Mutational analysis of a nanobody against a Clostridium tetani RNA polymerase sigma factor

Target, the C. tetani RNA polymerase sigma factor: MMLNRNKNKDKSKHFNQLVSMIWPDVVKYIFSITKNETLTEDVLQNTLIIAYKNFSKLKDIDKFKSWVFTIARRESITLIKKYKREVTIKNNIIEIIPDENFSLPEQCILREELIML

Starting nanobody, numbered sequentially along the chain: QVQLQESGGGLVQAGGSLRLSCAASGNTRSFRIVGWYRQAPGKEREFVAAIIGDRMTLYADSVKGRFTISRDNAKNTVYLQMNSLKPEDTAVYYCASGGGQYWGQGTQVTVSS

Computed backbone of the complex, before any changes:
Amino acid sequence: MMLNRNKNKDKSKHFNQLVSMIWPDVVKYIFSITKNETLTEDVLQNTLIIAYKNFSKLKDIDKFKSWVFTIARRESITLIKKYKREVTIKNNIIEIIPDENFSLPEQCILREELIML
Amino acid sequence: QVQLQESGGGLVQAGGSLRLSCAASGNTRSFRIVGWYRQAPGKEREFVAAIIGDRMTLYADSVKGRFTISRDNAKNTVYLQMNSLKPEDTAVYYCASGGGQYWGQGTQVTVSS
């Protein structure tokens, strides 16, 4: 009863409102890391699913954007590692060892150079 | 490289409806994250609606309940059904894909009172 459709509808409505406010920024952020539309789709979907499932745990709503970006960064790194392994096997080209501590701009520059090979 | 073309804009009375289309050609693998944006004269471009993959949708609060985004994968086209239009919906509407890398030319929507 406490997880009825009305509660889920209110949670979904509030979540969607917050995501819509940051939408252009979150899409740009993920793409700046992945440099790949297919990876960006996968990361974005995973990020939103994870964020929605844990939305009730967010104590400070003012931190919604940074909280979503944290999830997005983690999901981007995970999927980049998977994609890099697949690209390396398929193309047998230059292999990059990602530094997980790379700042976003540094990772973007490095990924851009490899994608253009 | 995906190329996007919007259509379906025009002049409509307040309370009326329009359906915008965003047709993709070229590399349609870059057409999985599609957003509609709008820009009124003298204002910043603002988010309207998005579809991720086949069914994940998002709407700006100002259009929720009035606008519906959908896609037809067979036609490589994303639609924006706009109902209960208001004068404040007047803008050039753009579709974008590829993380905001690919943009259409825009289609004018004018809602008269």

All structures and outcomes described here were computed, and none was measured.

1. I33L + G53E. Nanobody I33, in CDR1, packed against target T40, E41 and L44 and made a backbone hydrogen bond to E37, while G53, in CDR2, grazed target E41 and Q45. The mutant scored below the starting sequence, which remained the working design. In a shifted pose, L33 kept only E41 and L44, and E53 found no stable partner. A carboxylate near target E41 may have been unfavorable.

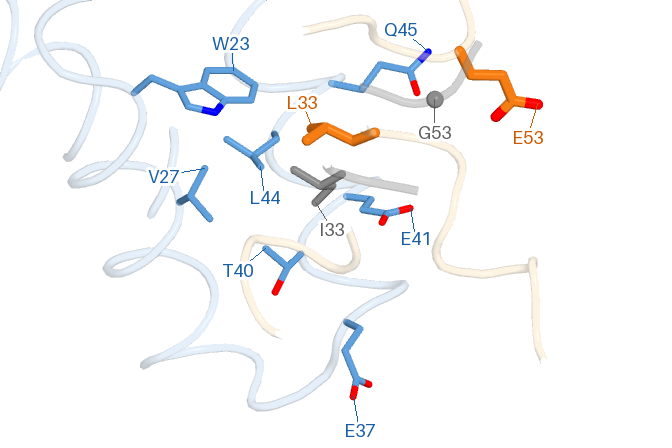
I33L + G53E near target E37, T40, E41, L44 and Q45, with old side chains gray, new ones orange and target residues blue. Dashes in these pictures mark polar contacts in a single prediction; the text follows the consensus of the predictions, so the two can differ.

2. M56I + G98A. M56, in CDR2, lay against target Q45, L48 and I49, and G98, in CDR3, lightly touched target F31 and E37. The modelled interface deteriorated, and no reliable pose emerged. Branched isoleucine may have lacked methionine's flexible reach, or alanine may have constrained CDR3.

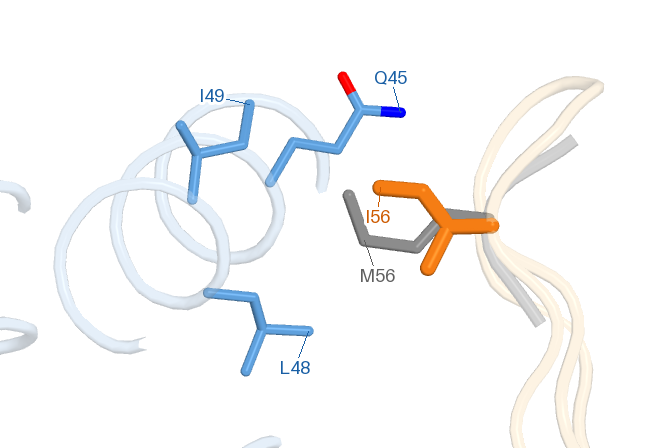
M56I, overlaid on the earlier pose, with target Q45, L48 and I49.

3. I33A + Y59S. I33 contacted target E37, T40, E41 and L44, whereas Y59, in CDR2, only brushed target N16 and S20. Computed binding went up sharply, and this mutant became the working design. The pose shifted, with A33 resting on target E41 and the S59 backbone hydrogen-bonding to S20. Nanobody R32 lost its salt bridge to target E41, but the backbones of nanobody F31 and R32 now bonded to that glutamate, and S30 bonded to target T38. Smaller side chains probably let the loops settle closer, although neither mutation was tested alone.

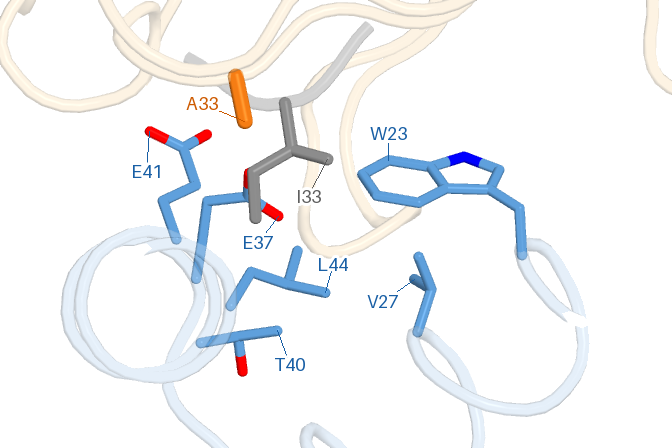
I33A with target E37, T40, E41 and L44.

4. T57S + G99T. The backbones of T57 (CDR2) and G99 (CDR3) hydrogen-bonded to target N16 and E37, respectively. The pair was expected to hurt considerably and gave no dependable pose. Serine is a mild replacement, so suspicion fell more on the branched threonine, which may have disturbed the backbone's approach to E37.

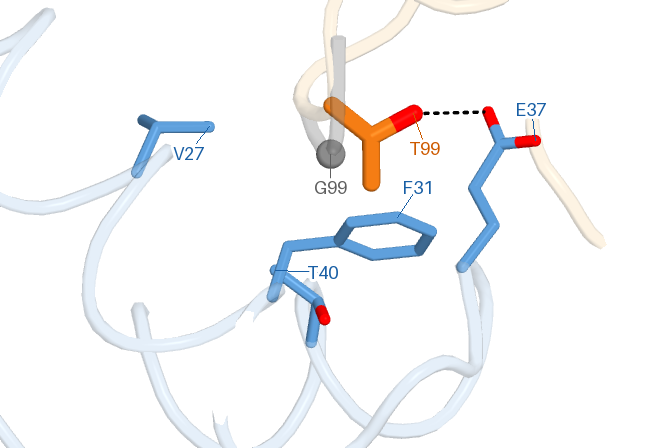
G99T with target V27, F31, E37 and T40.

5. L58G + S59G. In CDR2, L58 packed against target N16, V19 and W23, and the S59 backbone bonded to target S20. This mutant scored far below the working design and could not be placed with confidence. Adjacent glycines probably loosened the strand while removing hydrophobic cover from V19 and W23.

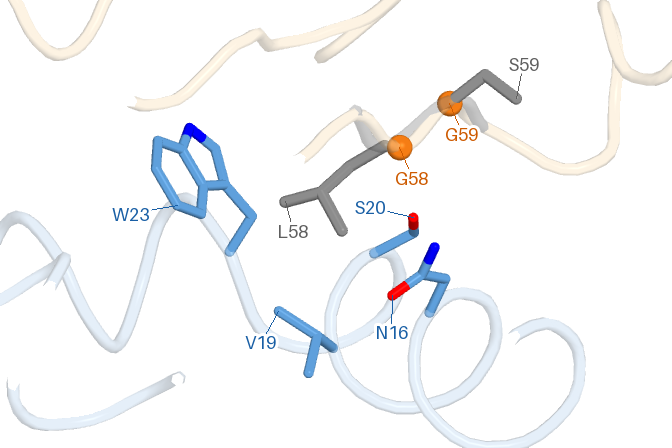
L58G + S59G, overlaid on the earlier pose, with target N16, V19, S20 and W23.

6. A33P + Y102L. A33 rested on target E41, and Y102, in CDR3, on target E37. Computed binding went down. P33 had no lasting contact, and L102 scarcely reached E37. Nanobody R32 and R71 formed salt bridges to target E41, but the hydrogen bonds from nanobody S30, F31 and R32 to target T38 and E41 disappeared. Proline may have distorted CDR1, a cost the new ion pairs apparently did not offset.

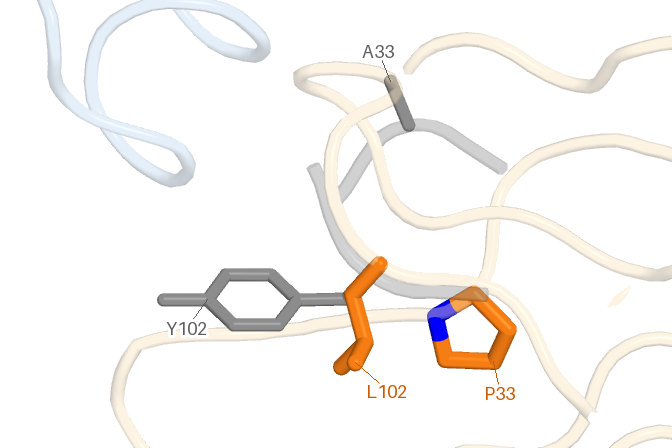
A33P + Y102L, with the old nanobody overlaid on the new pose and no target residue near enough to draw.

7. L58F + Q101D. L58 covered target N16, V19 and W23, while Q101, in CDR3, lay against target F31 and bonded through its backbone to E37. The modelled interface deteriorated severely, leaving no trustworthy pose. Aspartate brought a negative charge near target E37, so repulsion was a plausible cause, though the mutations were not separated.

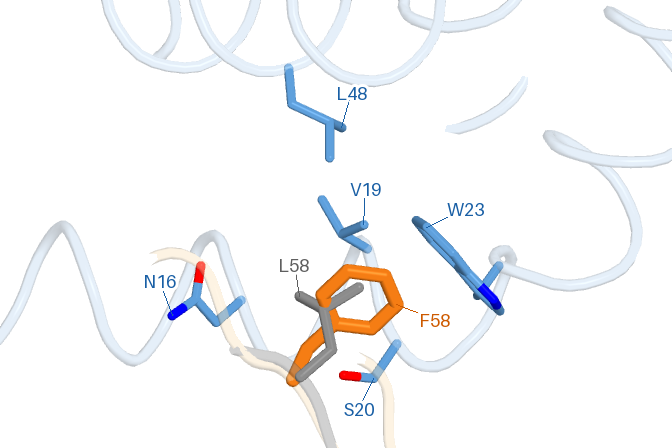
L58F, overlaid on the earlier pose, with target N16, V19, W23 and L48.

8. L58N + Y102H. L58 contacted target N16, V19 and W23, and Y102 leaned on target E37. Computed binding went down steeply, and the pose was uncertain. Polar asparagine was probably a poor partner for V19 and W23, and the smaller histidine ring may have added to the loss.

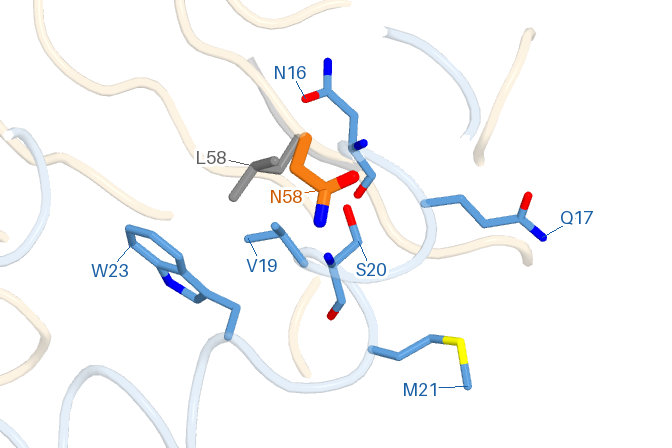
L58N, overlaid on the earlier pose, with target N16, V19, S20 and W23.

9. S59T + Y102W. The S59 backbone bonded to target S20, and the Y102 ring lay against target E37. The mutant scored below the working design. Both interactions persisted, and nanobody M56 gained packing against target I49, so the contacts did not explain the decline.

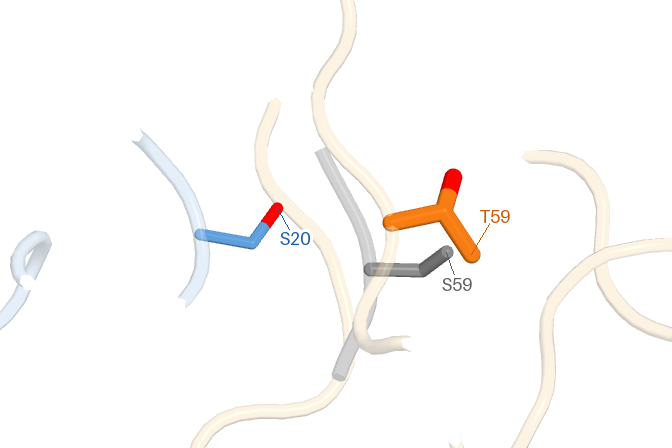
S59T with target S20.

10. R32K + G99K. R32, in CDR1, hydrogen-bonded to target Q45 and, through its backbone, to E41; the G99 backbone bonded to target E37. These mutations were expected to hurt badly, and no credible pose was found. Although lysine could in principle pair with E37, position 99 may have needed glycine's compactness or flexibility. Losing arginine's hydrogen-bonding reach could also have mattered.

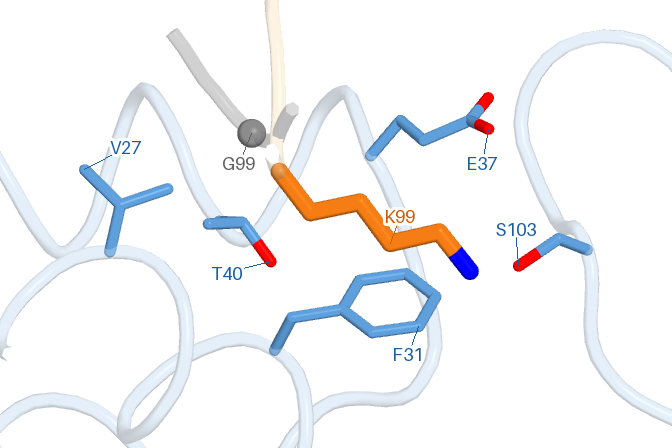
G99K with target V27, F31, E37 and T40.

11. A33R + G99K. A33 sat against target E41, and G99 offered its backbone to target E37. Again the modelled interface deteriorated greatly, without a settled pose. Positive charges beside these glutamates looked complementary, but long side chains probably crowded a closely fitted region. Every G99 replacement had fared poorly, though always alongside another mutation.

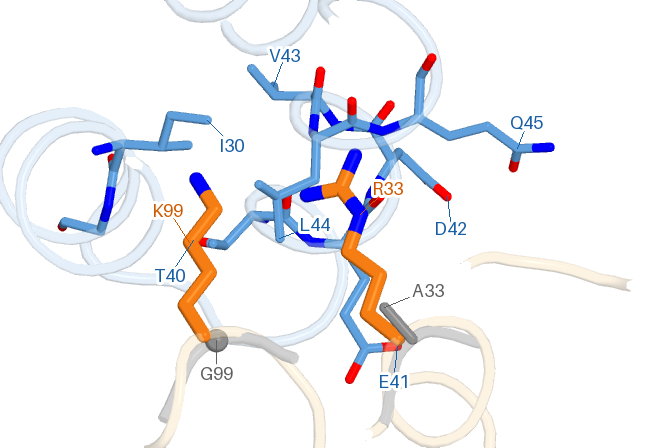
A33R + G99K, overlaid on the earlier pose, with target F31, T40, E41 and L44.

12. T57Q + S97N. The T57 backbone bonded to target N16, while S97, in CDR3, both packed against and hydrogen-bonded to target E37. The mutant scored well below the working design, and its placement was unreliable. Asparagine may have been too large for serine's place beside E37, or the strand may have depended on threonine at 57.

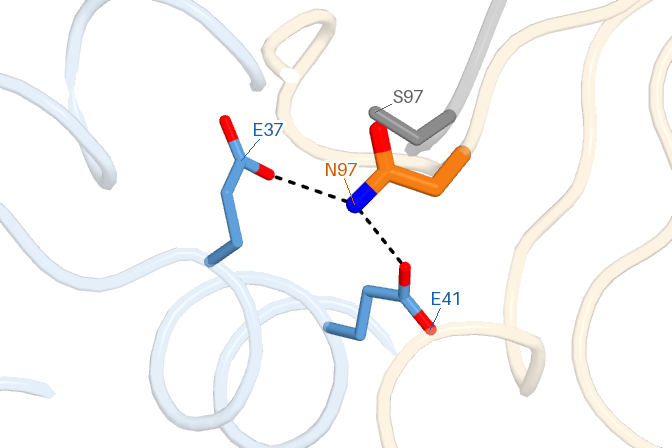
S97N with target E37 and E41.

13. S59A + G98Y. Both original residues made backbone hydrogen bonds, S59 to target S20 and G98 to target E37 and E41. A large drop in computed binding followed, with no convincing pose. Alanine could in principle retain its backbone bond, making a bulky ring beside the glutamates the likelier obstacle.

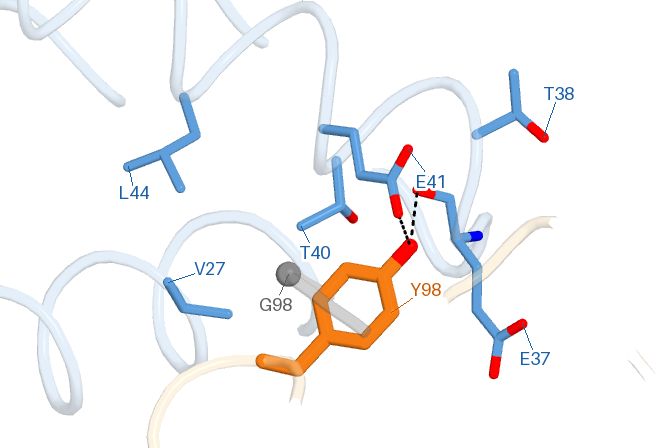
G98Y with target E37, T38, T40 and E41.

14. M56L + G98H. M56 packed against target L48, and the G98 backbone bridged target E37 and E41. The combination was expected to hurt substantially and produced no clear binding mode. Leucine preserved hydrophobic character, whereas histidine, like tyrosine, may have displaced CDR3 from the glutamates.

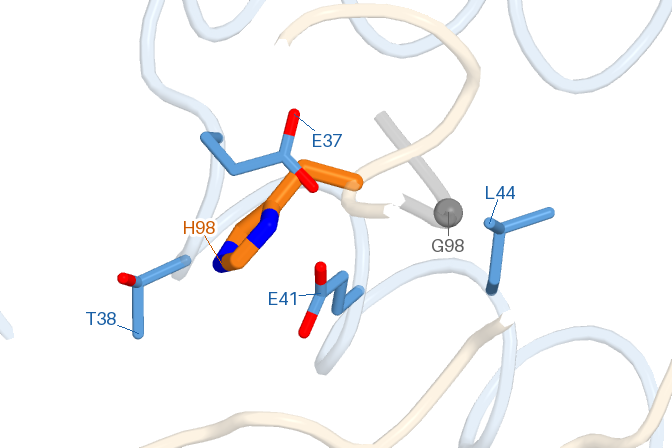
G98H, overlaid on the earlier pose, with target E37, T38, E41 and L44.

15. G98S + G100S. These CDR3 glycines both bonded to target E37 through their backbones, and G98 also reached E41. The mutant scored far below the working design and lacked a well-defined pose. Since serine is small, the result suggested a need for a particular loop conformation, beyond simple avoidance of bulk.

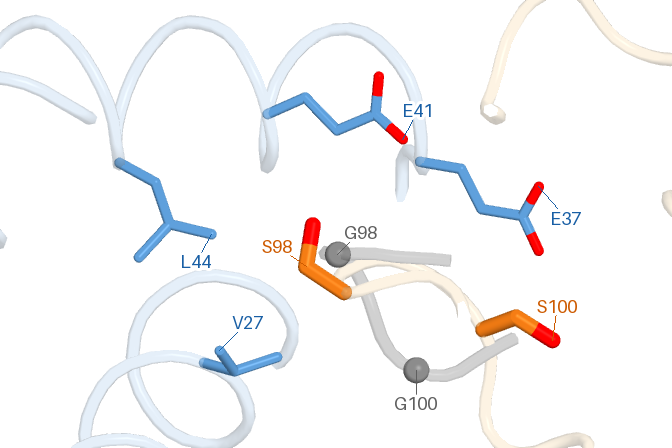
G98S + G100S with target V27, E37, E41 and L44.

16. L58F + G100Y. L58 lay on target N16, V19 and W23, and the G100 backbone bonded to target E37. The modelled interface improved, and this mutant became the working design. F58 kept leucine's partners and added target L48, while Y100 packed against target P24, V27 and K28. Nanobody I52 exchanged target L48 for L44. The added aromatic packing apparently outweighed the loss of hydrogen bonds from positions 97, 98 and 100 to target E37. Neither mutation could be credited alone, but tolerance of F58 here pointed to Q101D as the liability in mutant 7.

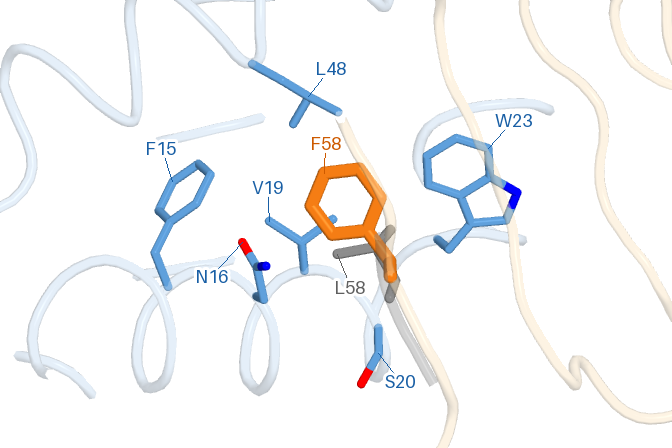
L58F with target N16, V19, W23 and L48.

17. F31L + G98P. Nanobody F31 (CDR1) and G98 each made a backbone hydrogen bond to target E41. Computed binding went down, and the mutations were not kept. L31 only skimmed E41, and P98 packed against target T40 and E41 but had no amide hydrogen to donate. Nanobody S97 regained its bond to target E37, while S30, A33 and Y100 lost contacts with target T38, E41 and V27, respectively. Packing probably could not replace the backbone bonds to E41.

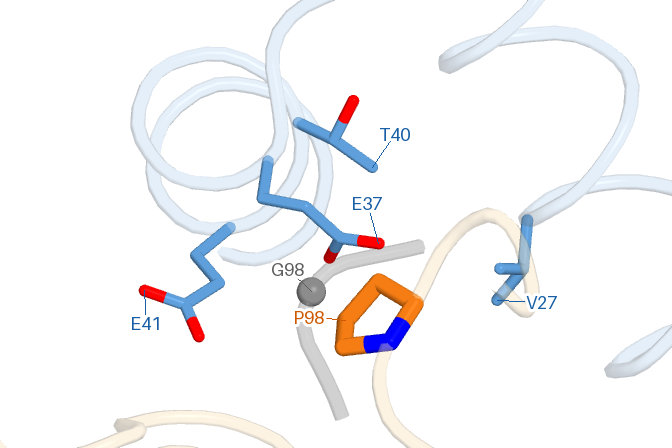
G98P with target V27, E37, T40 and E41.

The best design overall was mutant 16, carrying I33A + L58F + Y59S + G100Y. It scored far above the starting nanobody, and its interface was predicted with confidence.

Final sequence: QVQLQESGGGLVQAGGSLRLSCAASGNTRSFRAVGWYRQAPGKEREFVAAIIGDRMTFSADSVKGRFTISRDNAKNTVYLQMNSLKPEDTAVYYCASGGYQYWGQGTQVTVSS

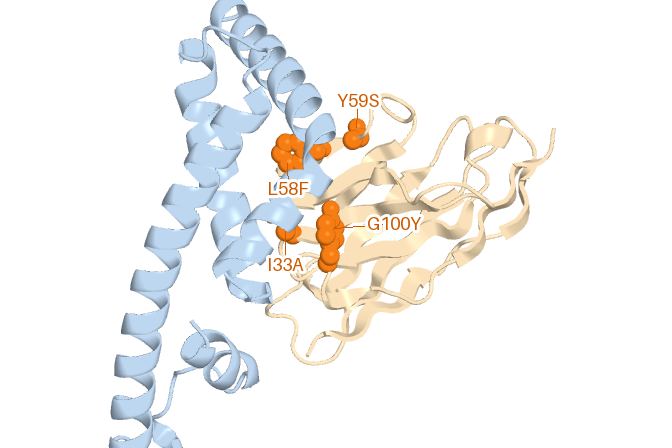
The final complex, with the target pale blue, the nanobody pale orange and side chains differing from the start as orange spheres.

The predictions favored hydrophobic cover for the target's helical surface around W23. Nanobody F47, A50, I52 and F58 packed against that tryptophan, Y37 hydrogen-bonded to it, and M56 covered target L48 and I49. Aromatic residues at 58 and 100 suited this surface, with Y100 reaching target P24, V27 and K28. Nearby, the backbones of T57 and the small S59 bonded to target N16 and S20.

At the acidic patch, the predictions favored a close backbone approach. Target E41 took hydrogen bonds from nanobody F31, R32 and G98, with a small alanine alongside at 33. R32 also paired with target D42 and bonded to Q45, S30 bonded to target T38, and Q101 and Y102 packed against target E37. The models argued against replacing G98 or G99, placing bulk or proline at 33, putting glycine or a polar residue at 58, and adding negative charge near target E37 or E41. Because every mutant combined two changes, these position-specific preferences remained inferences.